# Replacements in a minibinder against a Legionella phage envelope protein

The surface covered by the binder was made mostly of strands and their connecting loops, with aromatic and aliphatic side chains set among polar and charged ones. It belonged to a phage envelope protein from Legionella, and the sequence used may be only one domain of it. The binder, an 87-residue helical miniprotein, met this surface with its second and fourth helices.

Target sequence: MMPTKFLNRFFLILLFISTTLFAQGNEVQQQIKALCMDRYRAPGDFVQFTNKLMKLGIIRQTYDVTNDELAFYSKDSMLSHFPAAQLDKSIDKNSFIFGESLDLDILKNAIDKFDHNKLSVVAFHKEVARAGVVYVSVYLKQRKIYYLSQNGQFFLESY

Starting binder sequence: MRERRGVEEAERIYESYLEAAARGRPESVYLMRAELEKALREAGGDAEEAIRRLEARLRRRRSEISPPLYYLARFHLLEARIILEED

Predicted structure:
């Protein structure tokens, strides 16, 4: 006769395992969003930000400027995506004014101001759009950022 | 055998994306990109030839796809080359 206690322990072990896996998956997505919230509130050292993302397994981060969509990728999958407006409700993708071609003077000035904490992330997004950029791709291991314009030009920044 | 499935899957994914782009509606570009890159990794040694075929498919549809969407589609292939070369 099998004691009821053995069945209850086995059931509790299975429940604990399932709860742990669910919490672990949810934790990574929440950690990504928390890192992004911190950056949008108080932009700081981009290298440190991307190092924190890499600790979560992120090797590529993208921003679709036209659709206001952030996405975060591991080697094998997309781990998370969400609108930047979830991080700052003042972001309105319909208010972005896009330059017709890549304007390097506008883009480089915006990057320089942002790196020196002279632009909010929202203001930076607006300047990036004004420079003609519609898509941004960050390669975290390579320390490279590609800025793609709507006319097919791109700018590569090393950081 | 795995490499041929990877090539065939990459072509299927990219063609589906180009058809959506021709309609002006590449709704899941972020999902397509992850799936495309996975298929190209599975293509292994055939991945470079697969990318050349995808570039040719894109060029054949140039008149059907608006310039911003055309250049984004082309940029995704550049990104795939970067990732494959790093690996």
């Amino acid at each position: 006769m099998m004691p009821t206690k053995f069945l209850n322990r086995f059931f509790l072990i299975l429940l604990f395992i399932s709860t742990t896996l669910f919490a672990q998956g949810n934790e990574v997505q929440q950690q990504i969003k928390a890192l992004c919230m911190d950056r949008y509130r108080a932009p700081g050292d981009f290298v440190q930000f991307t190092n924190k993302l890499m600790k979560l397994g992120i090797i590529r981060q993208t921003y679709d400027v036209t659709n206001d969509e952030l996405a975060f990728y591991s080697k094998d999958s997309m781990l998370s995506h969400f609108p930047a407006a979830q991080l700052d409700k003042s972001i309105d993708k319909n208010s972005f004014i896009f330059g017709e071609s890549l304007d390097l003077d506008i883009l480089k000035n915006a990057i320089d101001k942002f790196d020196h904490n002279k632009l909010s992330v929202v203001a930076f997004h607006k300047e990036v759009a004004r420079a003609g950029v519609v898509y941004v791709s960050v390669y975290l291991k390579q320390r490279k950022i590609y800025y793609l314009s709507q006319n097919g030009q791109f700018f590569l920044e090393s950081y | 055998m795995r490499e041929r499935r990877g090539v065939e899957e990459a072509e299927r994914i990219y063609e589906s994306y180009l058809e959506a782009a021709a309609r002006g509606r590449p709704e899941s570009v972020y999902l397509m990109r992850a799936e495309l890159e996975k298929a190209l990794r599975e293509a292994g040694g055939d991945a470079e030839e697969a990318i050349r075929r995808l570039e040719a498919r894109l060029r054949r549809r140039r008149s059907e796809i608006s310039p911003p969407l055309y250049y984004l589609a082309r940029f995704h292939l550049l990104e795939a080359r970067i990732i494959l070369e790093e690996d």

All structures and effects of sequence changes were inferred from computer predictions, not measured. Each round made one replacement in the current lead, meaning the best design so far, beginning with the starting binder.

## Round 1: E79→P

Binder E79, in helix 4, hydrogen-bonded to target S137 and Y139 and lay against the Y139 ring. Introducing E79→P was predicted to lower binding. The variant had no reliable placement on the target. Proline cannot supply those hydrogen bonds and probably also disturbed the helix.

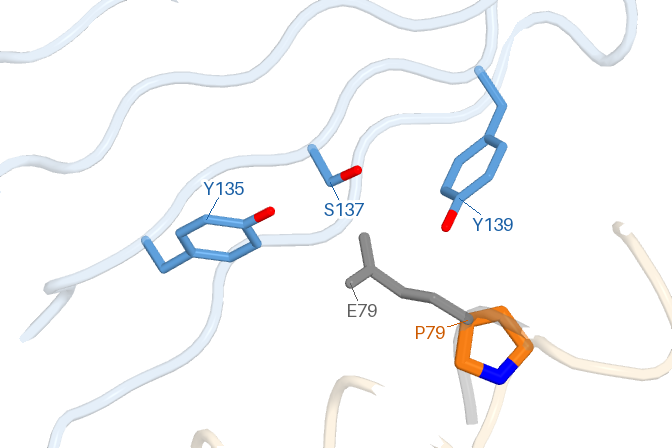
E79→P near target Y135, S137 and Y139, with the variant laid onto the earlier design's pose (old side chain gray, new one orange, target residues blue). Dashes in these pictures mark polar contacts in a single prediction; the text follows the consensus of the predictions, so the two can differ.

## Round 2: Y30→D

Binder Y30, in helix 2, rested on target E69 and M78 and had a backbone hydrogen bond with target Y73. Per the model, binding after Y30→D moved downward, and the pose became uncertain. Aspartate removed a broad ring and put negative charge near target E69, either of which could have hurt.

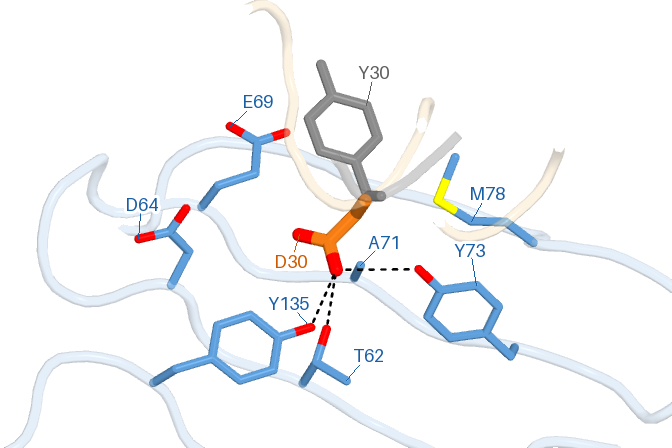
Y30→D with target E69, Y73, M78 and their neighbors.

## Round 3: Y71→I

Binder Y71, in helix 4, lay over target loop residues N151 and G152. The prediction for Y71→I, in brief, was much worse. No dependable pose emerged. Glycine leaves the backbone exposed, and a flat ring probably covered it better than a branched side chain could.

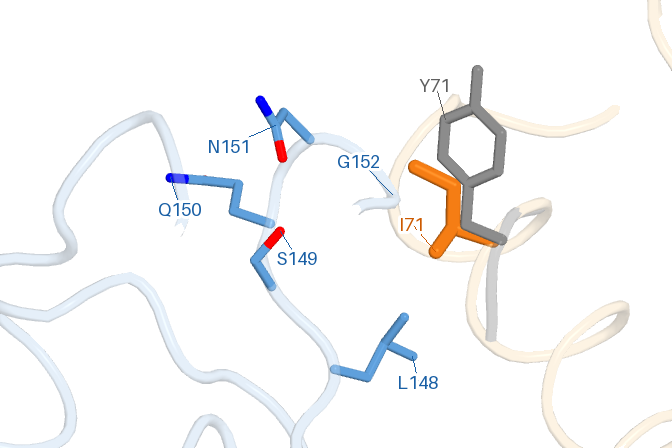
Y71→I beside the target stretch from L148 to G152.

## Round 4: P68→Q

Binder P68, early in helix 4, touched target Q150. Introducing P68→Q weakened predicted binding. Glutamine met target T66 instead, and binder E86, at the far end of the helix, lost its hydrogen bond to target Q142. The compact, rigid proline may have helped seat the whole helix.

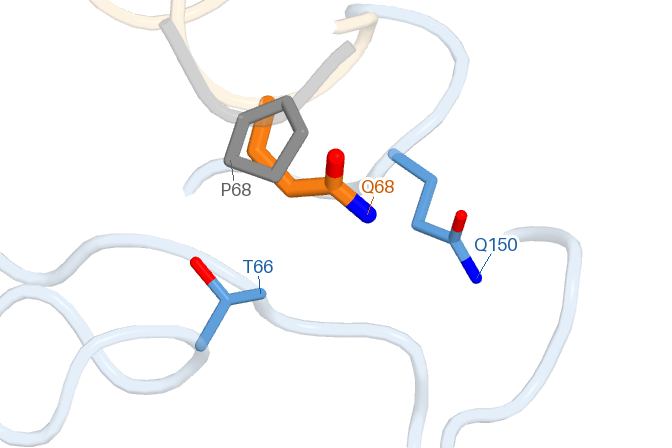
P68→Q with target T66 and Q150, the old binder laid onto the new pose.

## Round 5: E79→K

This round returned to binder E79 and its hydrogen bonds with target S137 and Y139. Modelled binding after E79→K fell sharply, leaving no trustworthy pose. Lysine is comfortable in helices, but it reverses the charge and cannot accept hydrogen bonds from hydroxyl groups. Taken with the proline result, this suggested that the carboxylate itself mattered.

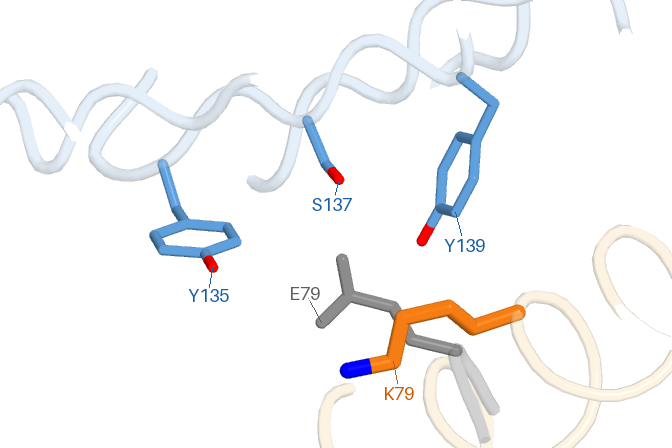
E79→K with target Y135, S137 and Y139.

## Round 6: L72→N

Binder L72, in helix 4, sat against target Y135 and L148. In a word, the forecast for L72→N was worse. The variant could not be placed with confidence. A polar amide was probably a poor partner for this hydrophobic patch.

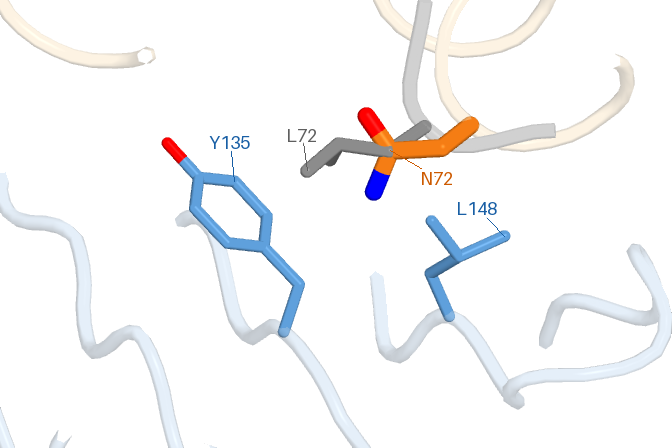
L72→N with target Y135 and L148.

## Round 7: R74→Y

Binder R74, in helix 4, only grazed target G152. Introducing R74→Y was expected to reduce binding. The tyrosine found no lasting partner on the target, although binder I82 gained contact with target Y139. These contacts did not explain the decline.

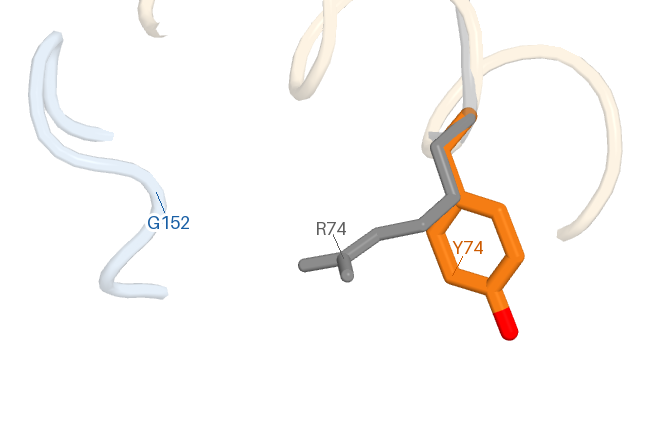
R74→Y near target G152.

## Round 8: F75→Y

Binder F75, in helix 4, nestled among target Y135, Y146, L148 and F154. According to the model, F75→Y moved binding down, and no convincing pose remained. Tyrosine adds only a hydroxyl, so the site probably lacked either room or a hydrogen-bond partner for it.

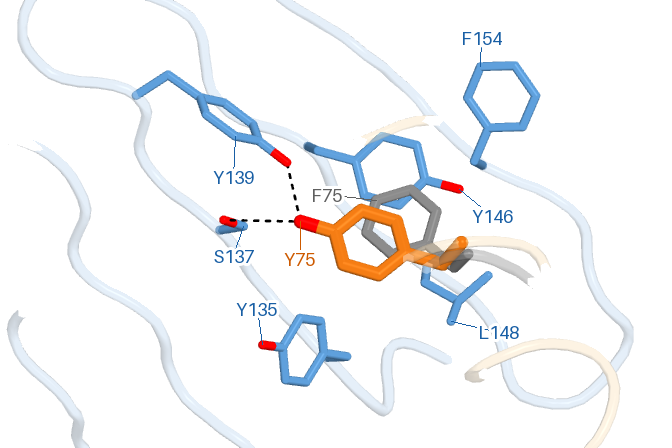
F75→Y among target Y135, Y146, L148, F154 and nearby residues.

## Round 9: L72→Y

Binder L72, the neighbor of target Y135 and L148, was next exchanged for an aromatic residue. The one-word prediction for L72→Y was worse. Its position on the target was again unresolved. The ring may have been too bulky for the space leucine had filled.

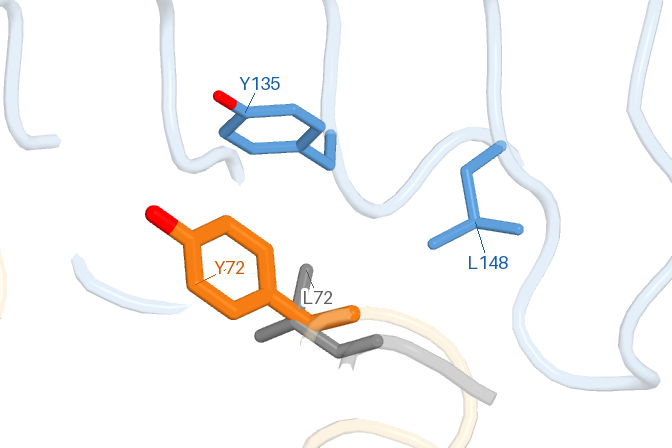
L72→Y with target Y135 and L148.

## Round 10: L72→A

The same leucine was then shortened where it met target Y135 and L148. Introducing L72→A lowered computed binding. Alanine just brushed L148 and no longer reached Y135. Being nonpolar was apparently not enough without the bulk to fill the site.

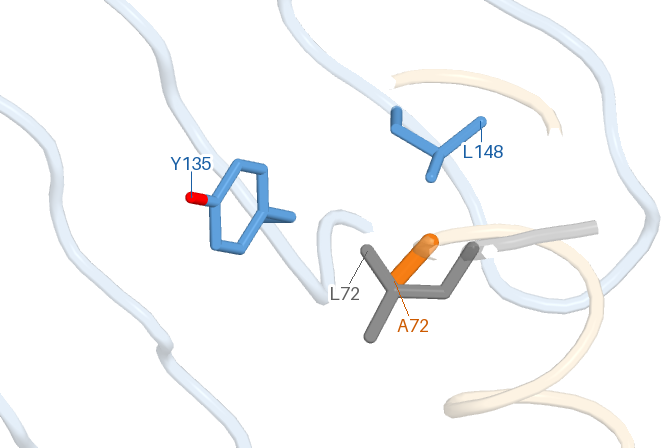
L72→A with target Y135 and L148.

## Round 11: R33→K

Binder R33, in helix 2, leaned on target R60 and Y73 and hydrogen-bonded to target Y135, with its positive charge close to that of R60. Per the model, binding after R33→K moved strongly upward, and this variant became the current lead.

Lysine kept the contacts with R60 and Y73, including the nearby like charge, but gave up the hydrogen bond. Farther along the helix, binder R41 gained a salt bridge with target D76, touched target K75 and hydrogen-bonded to its backbone. The slimmer side chain may have let helix 2 settle so that R41 could reach this loop.

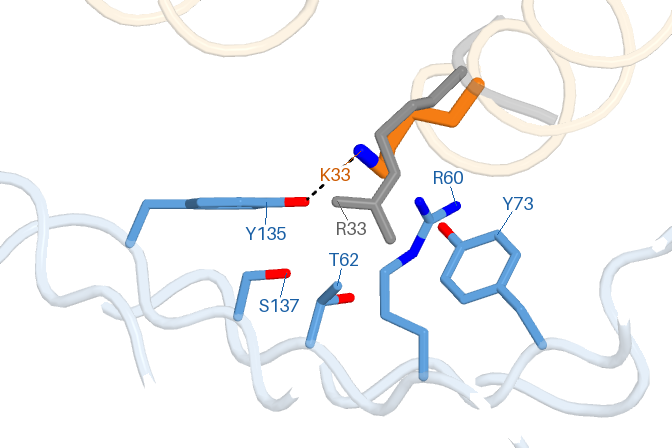
R33→K with target R60, Y73, Y135 and their neighbors.

## Round 12: Y71→I

This replacement was repeated in the lead carrying K33, where binder Y71 still covered target N151 and G152. Summed up in a word, Y71→I was predicted to be worse. Isoleucine turned to target L148, binder P68 lost target Q150, and binder L31 picked up target M78. The new hydrophobic contacts apparently did not make up for uncovering the loop.

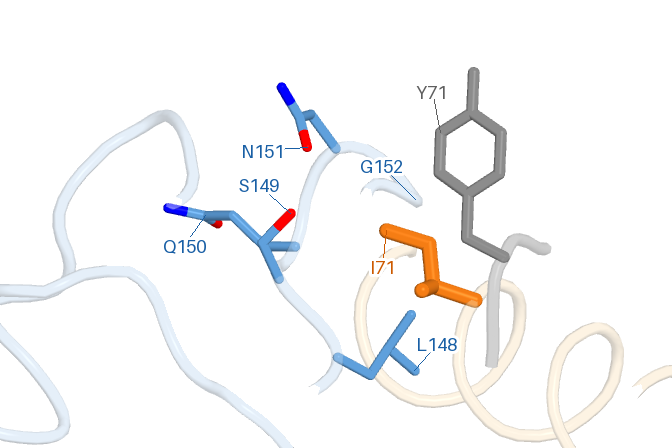
Y71→I in the K33 design, beside target L148 through G152.

## Round 13: Y30→H

In the current lead, binder Y30 lay against target E69, M78 and H81. Introducing Y30→H was predicted to weaken binding. Histidine kept those partners, also touched target A71 and hydrogen-bonded to H81, so the contacts gave no clear reason for the loss. Together with the aspartate result, it hinted that the site preferred a larger, less polar side chain.

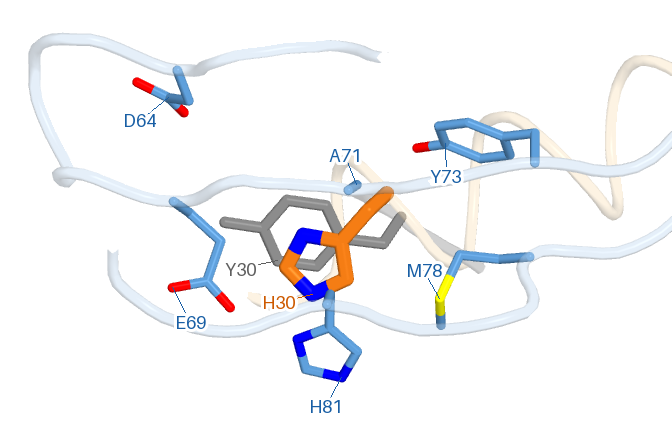
Y30→H with target E69, A71, M78, H81 and their neighbors.

## Round 14: E86→D

Binder E86, at the end of helix 4, touched target Q142 and hydrogen-bonded to it. Modelled binding after E86→D moved neither clearly up nor down, and the lead kept E86. Aspartate preserved the hydrogen bond without the packing, suggesting that side-chain length mattered little at this edge.

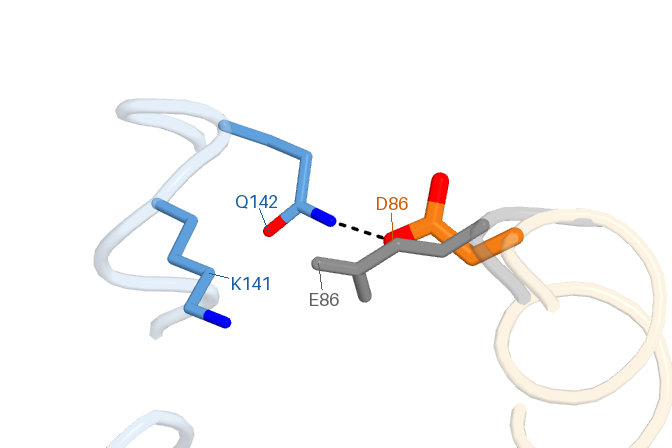
E86→D near target K141 and Q142.

## Round 15: Y71→N

Binder Y71, over target N151 and G152, was exchanged for a small polar residue. The computed verdict on Y71→N was much worse. Asparagine reached only G152, while binder L78 lost its packing on target F154 and binder R41 its packing on target K75. As with isoleucine, removing the ring seemed to unsettle contacts beyond the loop.

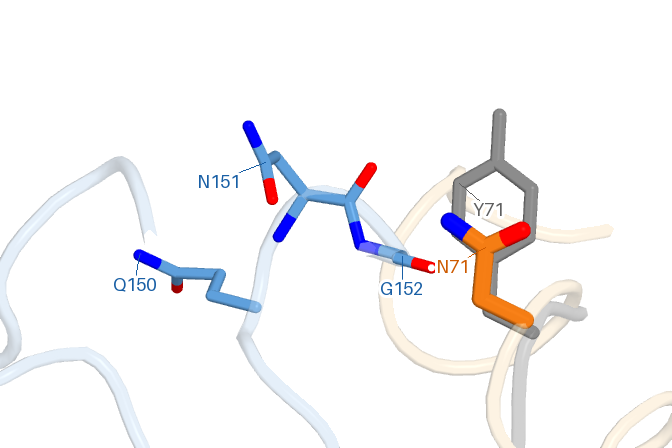
Y71→N with target Q150, N151 and G152.

## Round 16: L72→I

Binder L72 still rested on target Y135 and L148 in the current lead. Introducing L72→I raised predicted binding greatly, and the variant, now carrying both K33 and I72, became the current lead.

Isoleucine kept Y135 and traded L148 for target V134. Binder E79 gained a salt bridge with target R60, while binder I83 lost contact with target Y139. Unlike asparagine, tyrosine or alanine, isoleucine preserved both the size and the hydrophobicity of leucine. Its branch nearer the backbone may have fitted the patch better and shifted helix 4 enough for the salt bridge to form.

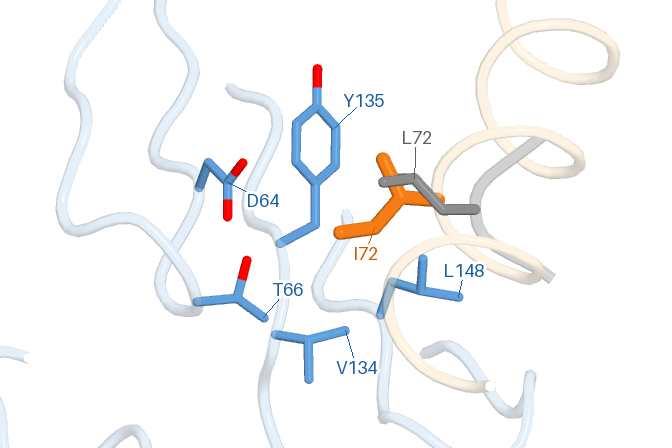
L72→I with target V134, Y135, L148 and nearby residues.

## Round 17: E27→H

Binder E27, early in helix 2, made only glancing contact with target N67. Per the model, binding after E27→H declined. Histidine skimmed target H81, and binder Y30 lost both its contact with H81 and its hydrogen bond to N67. Binder P68 moved from target Q150 to T66, and binder H76 gained a hydrogen bond to target Y135. The disturbance of Y30 was a plausible cause of the decline.

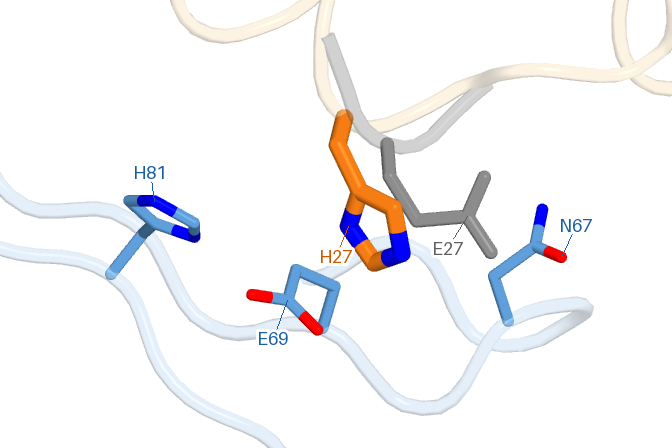
E27→H with target N67, E69 and H81.

## Round 18: P26→L

Binder P26, near the start of helix 2, lightly touched target D64. In short, P26→L was predicted to be much worse. Leucine pressed on target N67, and binder Y30 lost its hydrogen bond to N67 and its packing on target E69 and H81. New hydrogen bonds from binder E27 to target H81 and from binder H76 to target Y135 did not compensate. The larger side chain may have displaced Y30, or proline may have been needed to shape the start of the helix.

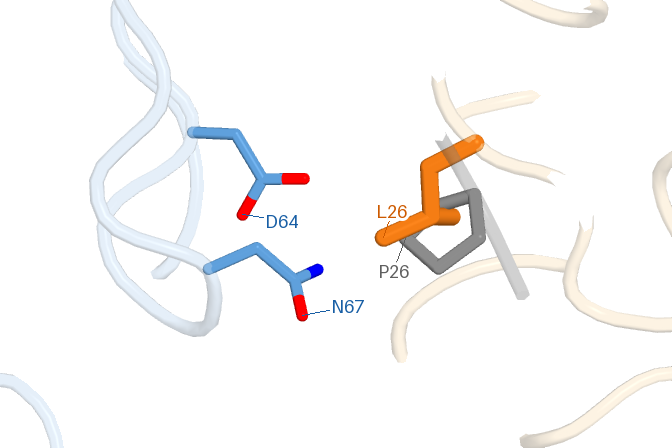
P26→L with target D64 and N67.

## The final design

The best design overall carried R33→K and L72→I. Its interface was modelled with confidence, and its predicted binding was far better than that of the starting binder.

Final binder sequence: MRERRGVEEAERIYESYLEAAARGRPESVYLMKAELEKALREAGGDAEEAIRRLEARLRRRRSEISPPLYYIARFHLLEARIILEED

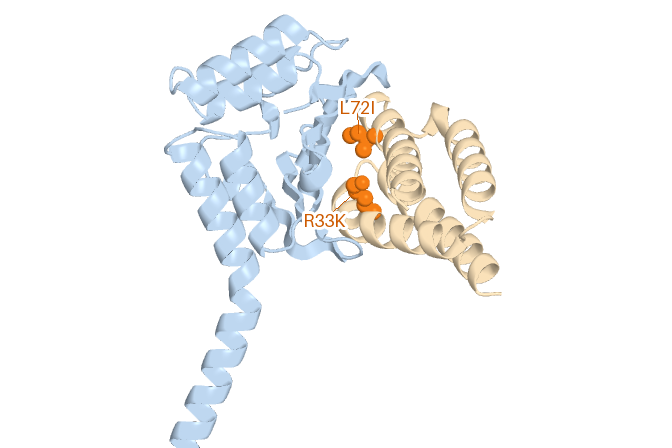
The whole final complex, with the target pale blue, the binder pale orange and the side chains that differ from the start shown as orange spheres.

## What this target wants from a binder

On binder helix 4, the predictions favored a closely fitted hydrophobic core: phenylalanine at 75 among target Y135, Y146, L148 and F154, and isoleucine at 72 against target V134 and Y135. Around it they favored a tyrosine ring at 71 over target N151 and G152, proline at 68 beside target Q150, and glutamate at 79 facing target R60, S137 and Y139. Either acidic residue served at 86, opposite target Q142.

On binder helix 2, they favored tyrosine at 30 against target D64, N67, E69 and H81, and lysine over arginine at 33 beside target R60 and Y73. Binder E37 and R41 formed salt bridges with target R60 and D76, respectively, although neither was varied.

The predictions disfavored an added hydroxyl at binder position 75, a polar, very small or aromatic residue at 72, loss of the tyrosine at 30 or 71, and proline or lysine at 79. They also favored keeping binder P26, E27 and R74, even though these scarcely touched the target. Both gains came from conservative replacements that kept the chemistry and adjusted the shape, and each was accompanied by a new salt bridge elsewhere on the same helix.